The target is a site-specific integrase from Vibrionaceae, or possibly one domain of it; enzymes of this kind recombine DNA at defined sequences. The site is a patch of helices and loops toward its C-terminal end, and the binder is a helical miniprotein of 67 residues.

Target sequence: MSAVKPALLPRTFTLLTMLWGDRITELRLVRKKHFDMVNDVWTVPPEISKMGNAIRRPIPKHIKPMIERLMIIYDGYLFPGSSLNAPLTISAANKYIRRIRDTLPLATWHTHDFRRSISTICSELGAAPHVAEKMLGHDLGGILAVYNKHDWLNEQKDAYENFSNALFNQIKIEQVTV

Starting binder: SKKEEREKGKRFIEKVREFFKEKYPNFSDDEIEEKIPDVIKKLFELKAKGVDISDYDKAFDIVIKLF

Predicted starting complex, target first:
Amino acid sequence: MSAVKPALLPRTFTLLTMLWGDRITELRLVRKKHFDMVNDVWTVPPEISKMGNAIRRPIPKHIKPMIERLMIIYDGYLFPGSSLNAPLTISAANKYIRRIRDTLPLATWHTHDFRRSISTICSELGAAPHVAEKMLGHDLGGILAVYNKHDWLNEQKDAYENFSNALFNQIKIEQVTV
Amino acid sequence: SKKEEREKGKRFIEKVREFFKEKYPNFSDDEIEEKIPDVIKKLFELKAKGVDISDYDKAFDIVIKLF
């Protein structure tokens, strides 16, 4: 616990962005309190989200231990910047992604557009269109502003699980062929 | 505006309720409410196919024919 590997934050940030398909600002601003680890839910609060609405995302099984590790190390921001009281900057987050992406054996993935990749692959794996749209945080404008009772978290979790299984299997295959 | 969009959203949902109340006159209000998520799913399906659903009156006319 007392020692933090130099690549922990760059690797974790990049993998989570790939696996959740979140916007950079959603993840770089996360705090420990934004995660319900009992019910496996990440809540992006309205003040962080691009559209000003809360976004609830499931915490898939491959992601959960990565978040748990950061929660043991940090008490506030899980991706701190220059100090523990400051979040990772947008510039630094983009640097993390560029640095780590090139080290991953993912030649068959379009790593420059993680959100497009997760949408395409989840649809190929059988996710229903409404599930894929909610995973990206998309809405129906004023209709969802009024009627937001259903976010289909269980269906989203299944889709994220299938996606993360595919991604981690691809990483293992490419690493073994070296 | 956000306020104008919310008012349009309210009218859309009211039209959905009115449609299902006419189609199922013996349903309770709760039973009508259970139909709304199915309409919303269809809107997402249409959006994913590239159908323009930004005009809520046209979107209603398109989606409600599926029910």
């Amino acid at each position: 616990m007392s020692a933090v590997k130099p690549a922990l934050l760059p690797r974790t940030f990049t993998l989570l962005t790939m696996l959740w398909g979140d916007r950079i600002t959603e993840l770089r601003l996360v705090r420990k309190k934004h995660f319900d680890m009992v019910n496996d839910v990440w809540t992006v609060p309205p003040e962080i989200s691009k559209m000003g609405n809360a976004i609830r995302r499931p915490i898939p099984k491959h992601i959960k231990p990565m978040i748990e590790r950061l929660m043991i190390i940090y008490d506030g921001y899980l991706f701190p910047g220059s100090s523990l009281n400051a979040p990772l900057t947008i510039s630094a987050a983009n640097k993390y992604i560029r640095r780590i992406r090139d080290t991953l054996p993912l030649a068959t993935w379009h790593t420059h557009d993680f959100r497009r990749s997760i949408s395409t692959i989840c649809s190929e794996l059988g996710a229903a269109p409404h599930v894929a749209e909610k995973m990206l945080g998309h809405d129906l404008g004023g209709i969802l502003a009024v009627y937001n009772k259903h976010d289909w978290l269980n269906e989203q979790k299944d889709a994220y699980e299938n996606f993360s299984n595919a991604l981690f299997n691809q990483i293992k295959i490419e690493q073994v062929t070296v | 505006s956000k306020k104008e969009e919310r008012e349009k959203g309210k009218r859309f949902i009211e039209k959905v309720r009115e449609f299902f109340k006419e189609k199922y006159p013996n349903f309770s209000d709760d039973e009508i409410e259970e139909k709304i998520p199915d309409v919303i799913k269809k809107l997402f399906e249409l959006k994913a196919k590239g159908v323009d659903i930004s005009d809520y009156d046209k979107a209603f006319d398109i989606v409600i024919k599926l029910f």

The site includes the target's helical P129, H130, E133 and G142 to V146, with M51, N53, G141, Y147, K149, H150 and W152 in loops. All structures and binding outcomes here are computed, not measured. Each step edits the working design, the best so far, and is compared with it. Edited positions always belong to the binder.

## Step 1: positions 33, 43 and 44

What does E33A/L43A/F44H do in helix 2? It ranks far worse, with no reliable placement on the target, and is dropped. In the starting design, L43 rests against the target's L140, and F44 against H130, E133, L140 and L144, while E33 only grazes the site. Shrinking one hydrophobic side chain and making its neighbour polar probably removes much buried surface.

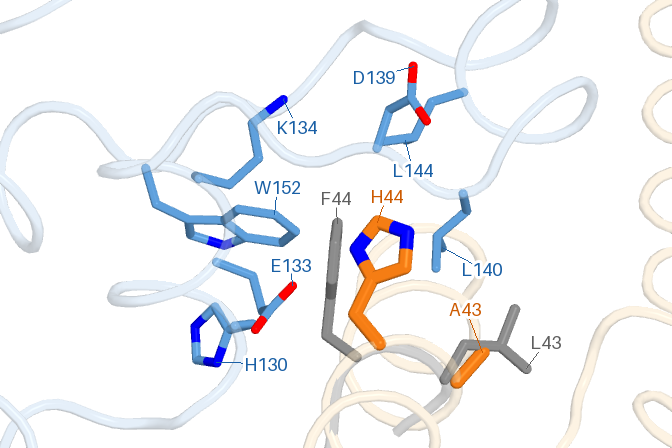
F44H/L43A laid onto the earlier pose near target H130, E133, L140 and L144, with old side chains gray, new ones orange and target residues blue. The close-ups each come from a single predicted structure, whose polar contacts are dashed; some don't hold up in repeat predictions, and the text doesn't count them.

## Step 2: positions 2, 5 and 43

How does K2Y/E5D/L43F compare? It ranks better and becomes the working design. In helix 1, K2 only brushed the target's M51, whereas Y2 lies against M51, L140 and G141 and hydrogen-bonds to N53. D5 meets G141 and forms a backbone-to-backbone hydrogen bond with G142. Position 43 trades the target's L140 for I143, which the binder's I40 now also reaches. The added rings plausibly cover more hydrophobic surface, though the three edits cannot be separated.

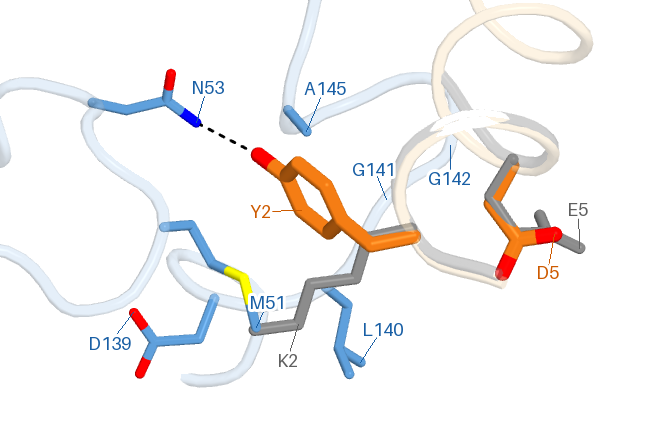
K2Y/E5D near target M51, N53, G141 and G142, with the old binder laid onto the new pose.

## Step 3: positions 37 and 41

What follows from P37N/K41I in helix 2? The pair ranks better and is carried forward. P37 touched the target's Y147 and H150; N37 keeps H150 and hydrogen-bonds to W152. I41 keeps the lysine's contact with H130 but not with W152. The binder's E34 gains a hydrogen bond to H150, and its R17 no longer sits near the like-charged K149, although E33 loses its salt bridge there. The new hydrogen bonds may help, as may removing a proline from a helix.

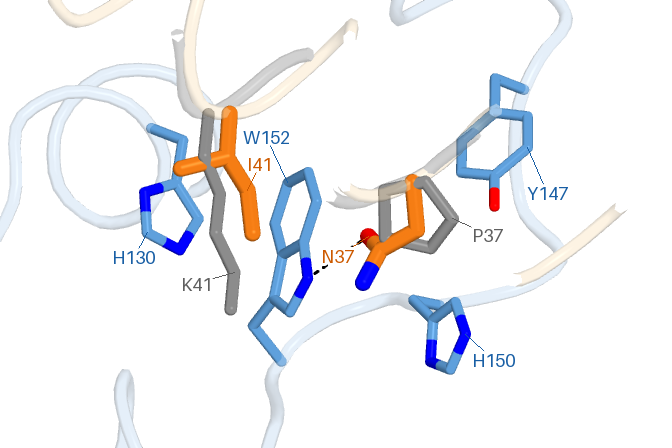
P37N/K41I with target H130, Y147, H150 and W152.

## Step 4: positions 10, 16 and 29

Where does K10R/V16A/D29E land? It ranks better, and all three edits join the working design. R10, in helix 1, leans on the target's V146 just as K10 did, and positions 16 and 29 make no lasting target contact before or after. The binder's I36 even loses Y147, and I40 loses W152. The contacts do not explain this gain.

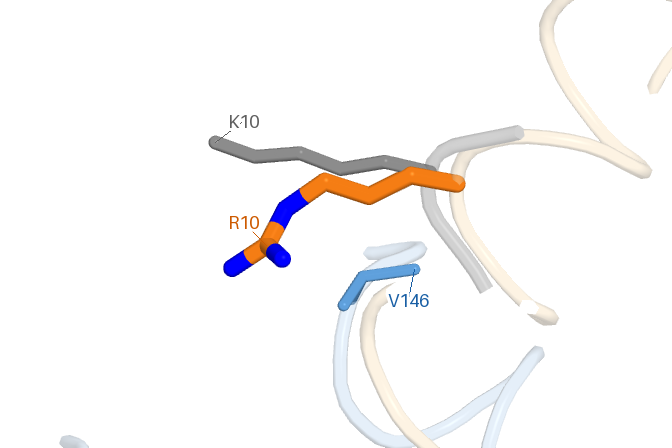
K10R beside target V146.

## Step 5: positions 2, 37 and 41

What happens with Y2K/N37F/I41K? The variant ranks far worse, cannot be placed with confidence, and is set aside. Two edits restore starting lysines, replacing the tyrosine at the target's M51 and the isoleucine at H130. The third puts a bulky ring where N37 hydrogen-bonded to W152. Since the starting design tolerated both lysines, crowding by F37 is a reasonable but unproven suspect.

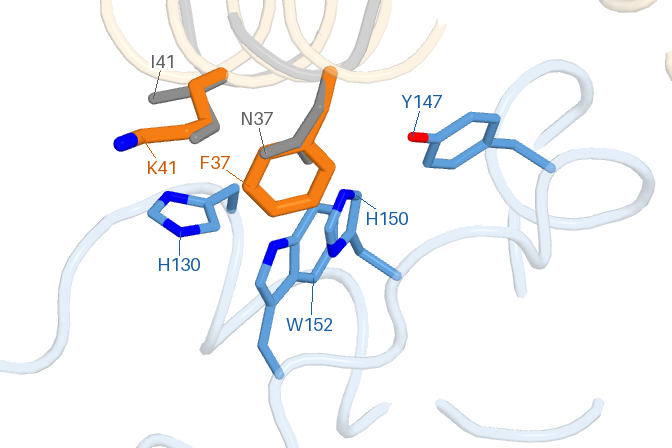
N37F/I41K laid onto the earlier pose near target H130, H150 and W152.

## Step 6: positions 40 and 43

How does I40E/F43W fare? It ranks far worse, without a dependable pose, so the working design stands. Both original residues cover the target's I143 from helix 2, and I40 also meets Y147. Glutamate would bring a charge into this hydrophobic patch, while tryptophan may need more room than it offers.

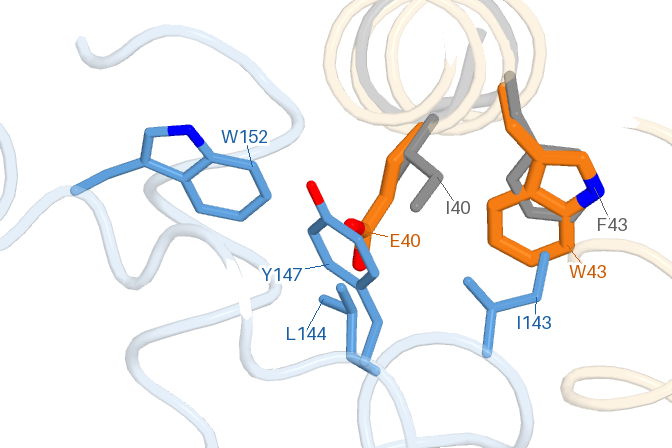
I40E/F43W laid onto the earlier pose near target I143 and Y147.

## Step 7: positions 10 and 12

What is the effect of R10Q/F12M in helix 1? It ranks far worse and is discarded. Q10 scarcely reaches the target's V146, where R10 sat firmly. M12 still touches I143, but the binder's F43 shifts from I143 to L140, and the hydrogen bonds from D5 to the G142 backbone and Y56 to the I143 backbone disappear. A flexible methionine may hold this arrangement less well than a ring.

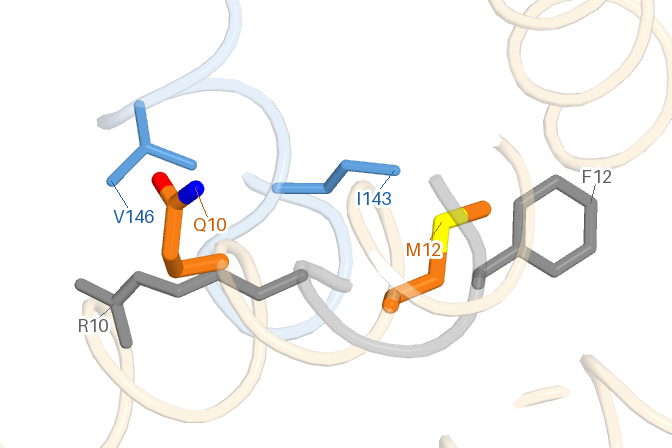
F12M/R10Q with target I143 and V146.

## Step 8: positions 6 and 37

How does R6H/N37V measure up? It ranks worse and is not kept. H6, in helix 1, stays against the target's A145 and V146 but lacks arginine's hydrogen bond to the A145 backbone. V37 touches Y147 and H150, yet its side chain cannot hydrogen-bond to W152. The backbone bonds to G142 and I143 also go. Added contacts with Y147 apparently do not make up for these losses.

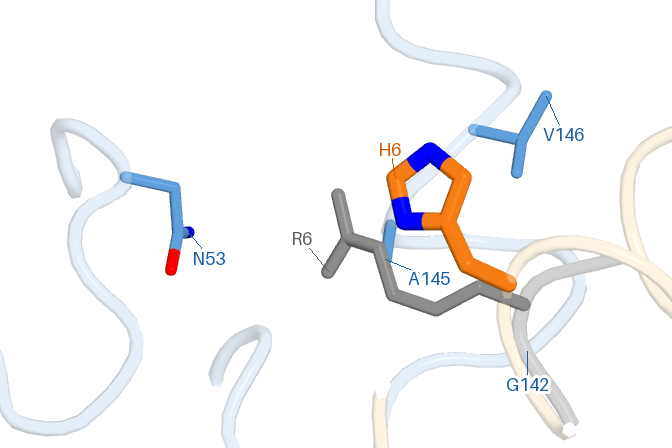
R6H with target N53, G142, A145 and V146.

## Step 9: positions 9, 33 and 44

What comes of G9M/E33A/F44I? It ranks far worse, with no trustworthy pose, and is left behind. G9, in helix 1, sits just at the edge of contact with the target's G142, I143 and V146, so methionine may not fit. A33 shortens the side chain that lay along K149, and I44 removes the ring spanning P129, H130, E133 and L144. Any of these could contribute.

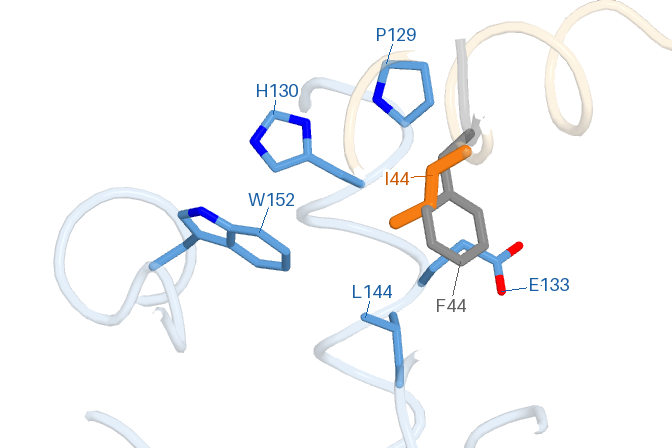
F44I laid onto the earlier pose near target P129, H130, E133 and L144.

## Step 10: positions 40, 41 and 44

Where does I40L/I41E/F44L rank? Far worse: its placement is uncertain, and the working design is unchanged. These edits reshape the helix 2 residue against the target's I143 and Y147, put a charge beside H130, and remove the ring at 44. Leucine keeps two of the positions hydrophobic, so either shape matters there or the glutamate is costly.

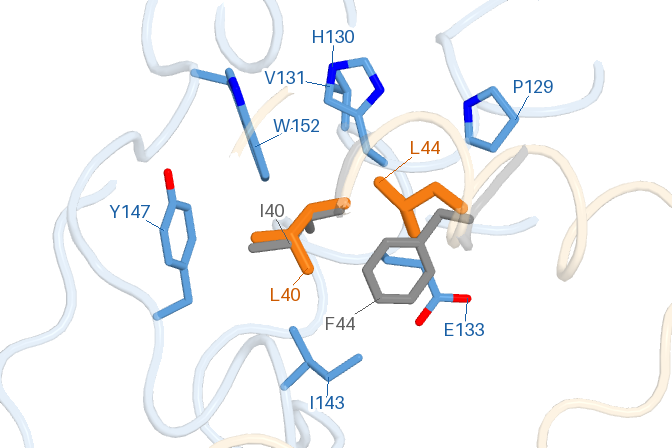
F44L/I40L laid onto the earlier pose near target H130, E133, I143 and Y147.

## Step 11: positions 9 and 12

What does G9I/F12W bring? The pair ranks far worse and is dropped. I9 makes fuller contact than glycine with the target's G142, I143 and V146, and W12 stays on I143. However, the binder's R10 loses V146, and D5 and Y56 lose their hydrogen bonds to the target backbone. The extra bulk probably props helix 1 away from its earlier seat.

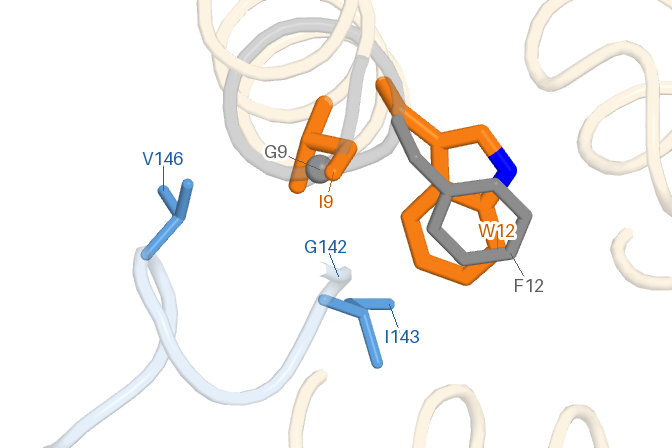
G9I/F12W with target G142, I143 and V146.

## Step 12: positions 12 and 47

How does F12Y/K47N turn out? It ranks far worse, yields no convincing pose, and goes no further. Y12 adds a hydroxyl to the ring that met the target's hydrophobic I143. In helix 2, the short, neutral N47 cannot replace the lysine's salt bridge with E133. A buried hydroxyl, the missing charge pair or both may be responsible.

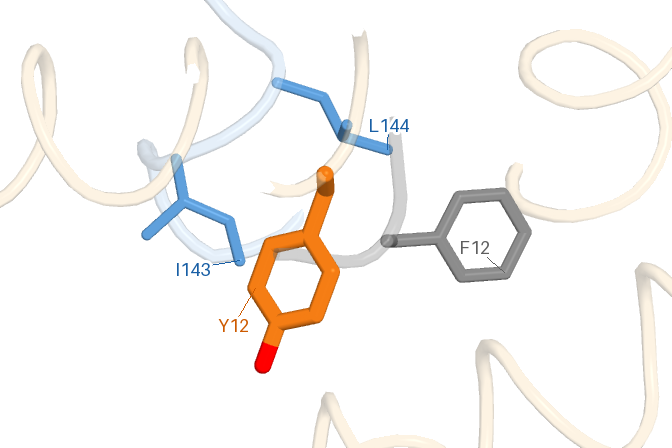
F12Y with target I143 and L144.

## Step 13: positions 13 and 37

What results from I13V/N37D? Despite the similar side chains, it ranks far worse and is not adopted. In helix 1, I13 touched the target's I143 and Y147, but the shorter V13 reaches only Y147. D37 hydrogen-bonds to H150 in place of W152. The contact with V146 through R10 and the bond to G142 through D5 also vanish, suggesting that small changes here can unsettle helix 1.

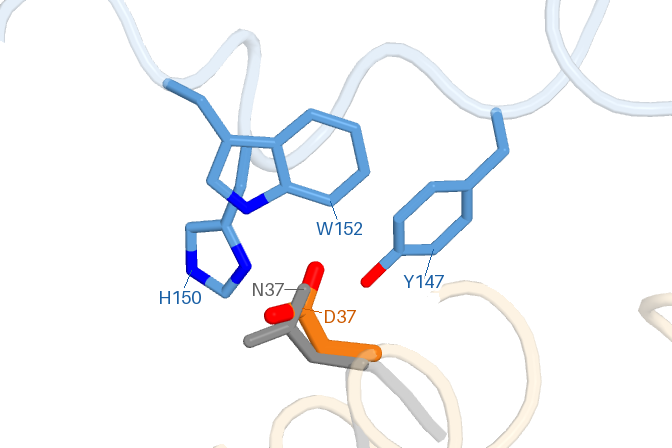
N37D with target Y147, H150 and W152.

## Step 14: positions 13 and 41

How does I13F/I41Y perform? It ranks far worse, lacking a reliable pose, and the working design stays. Rings replace the isoleucine against the target's I143 and Y147 and the one against H130. Either could be too large for its space.

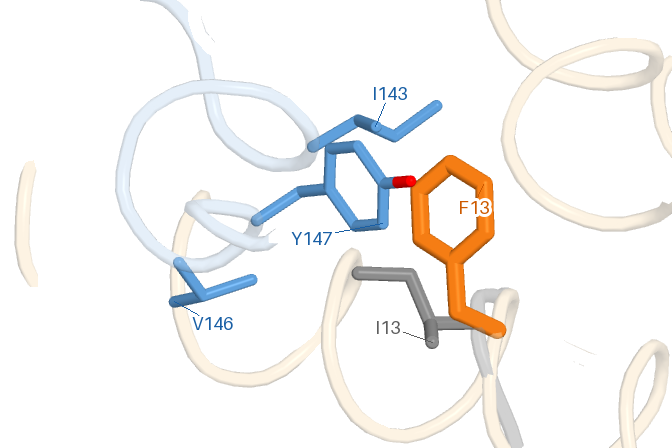
I13F laid onto the earlier pose near target I143, V146 and Y147.

## Step 15: positions 10, 30 and 43

What is the outcome of R10S/D30E/F43R? It ranks worse and is set aside. The small S10 hardly meets the target's V146, and E30, in helix 2, loses the salt bridge that D30 made with K149 despite having the same charge. R43 still lies on I143, presumably through its carbon chain, but brings a charge to a hydrophobic spot. The binder's R6 gains a hydrogen bond to N53, while D5 loses its bond to G142.

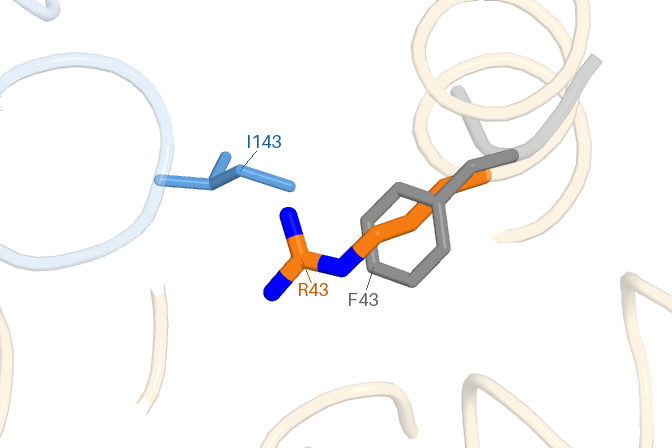
F43R beside target I143.

## Step 16: positions 10 and 44

How does R10M/F44V compare? It ranks far worse and is not kept. M10 still touches the target's V146, and V44 meets P129, H130, E133 and L144 as phenylalanine did. The binder's R6 gains a hydrogen bond to the M51 backbone, and D5 loses its bond to G142. These contacts explain little of so large a drop, though valine probably covers the same partners less fully.

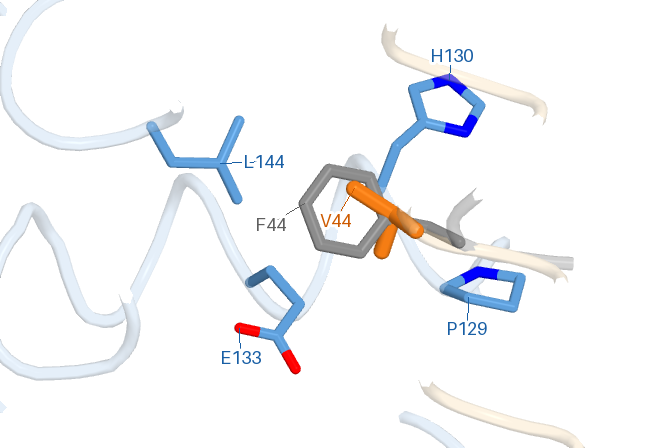
F44V with target P129, H130, E133 and L144.

## What the target wants

The best design is the one from step 4, carrying K2Y/E5D/K10R/V16A/D29E/P37N/K41I/L43F. It ranks far better than the start, and its predicted interface is confident.

Final binder: SYKEDREKGRRFIEKAREFFKEKYPNFSEDEIEEKINDVIIKFFELKAKGVDISDYDKAFDIVIKLF

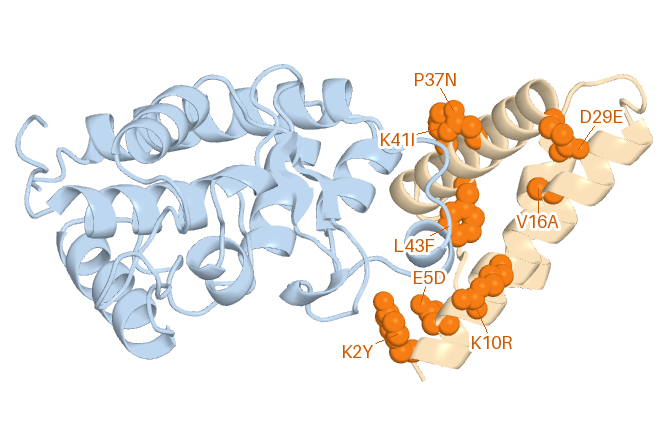
The final complex, with the target pale blue, the binder pale orange and side chains that differ from the start as orange spheres.

Because edits always came in groups, preferences at single positions are inferences. The predictions favor a closely fitted hydrophobic centre: the binder's F12, I13, I40 and F43 around the target's I143, with both isoleucines also meeting Y147. Beside it, I41 meets H130 and F44 spans P129, H130, E133 and L144. Every variant that replaces F12, I13, I40 or F44 ranks far worse.

Around that centre, they favor tyrosine at 2 against M51, arginines at 6 and 10 along A145 and V146, and asparagine at 37 bonding to W152. Binder residues K47 and D30 supply opposite charges for the target's E133 and K149, and E34 bonds to H150. D5, R6 and Y56 hydrogen-bond to the target backbone at G142, A145 and I143, respectively; the G142 bond is lost in every lower-ranking variant whose contacts can be read.

The predictions argue against bulk at position 9, larger rings at 12 or 43, a ring at 13 or 37, smaller side chains at 44, and charges in the hydrophobic patch around I143 and Y147.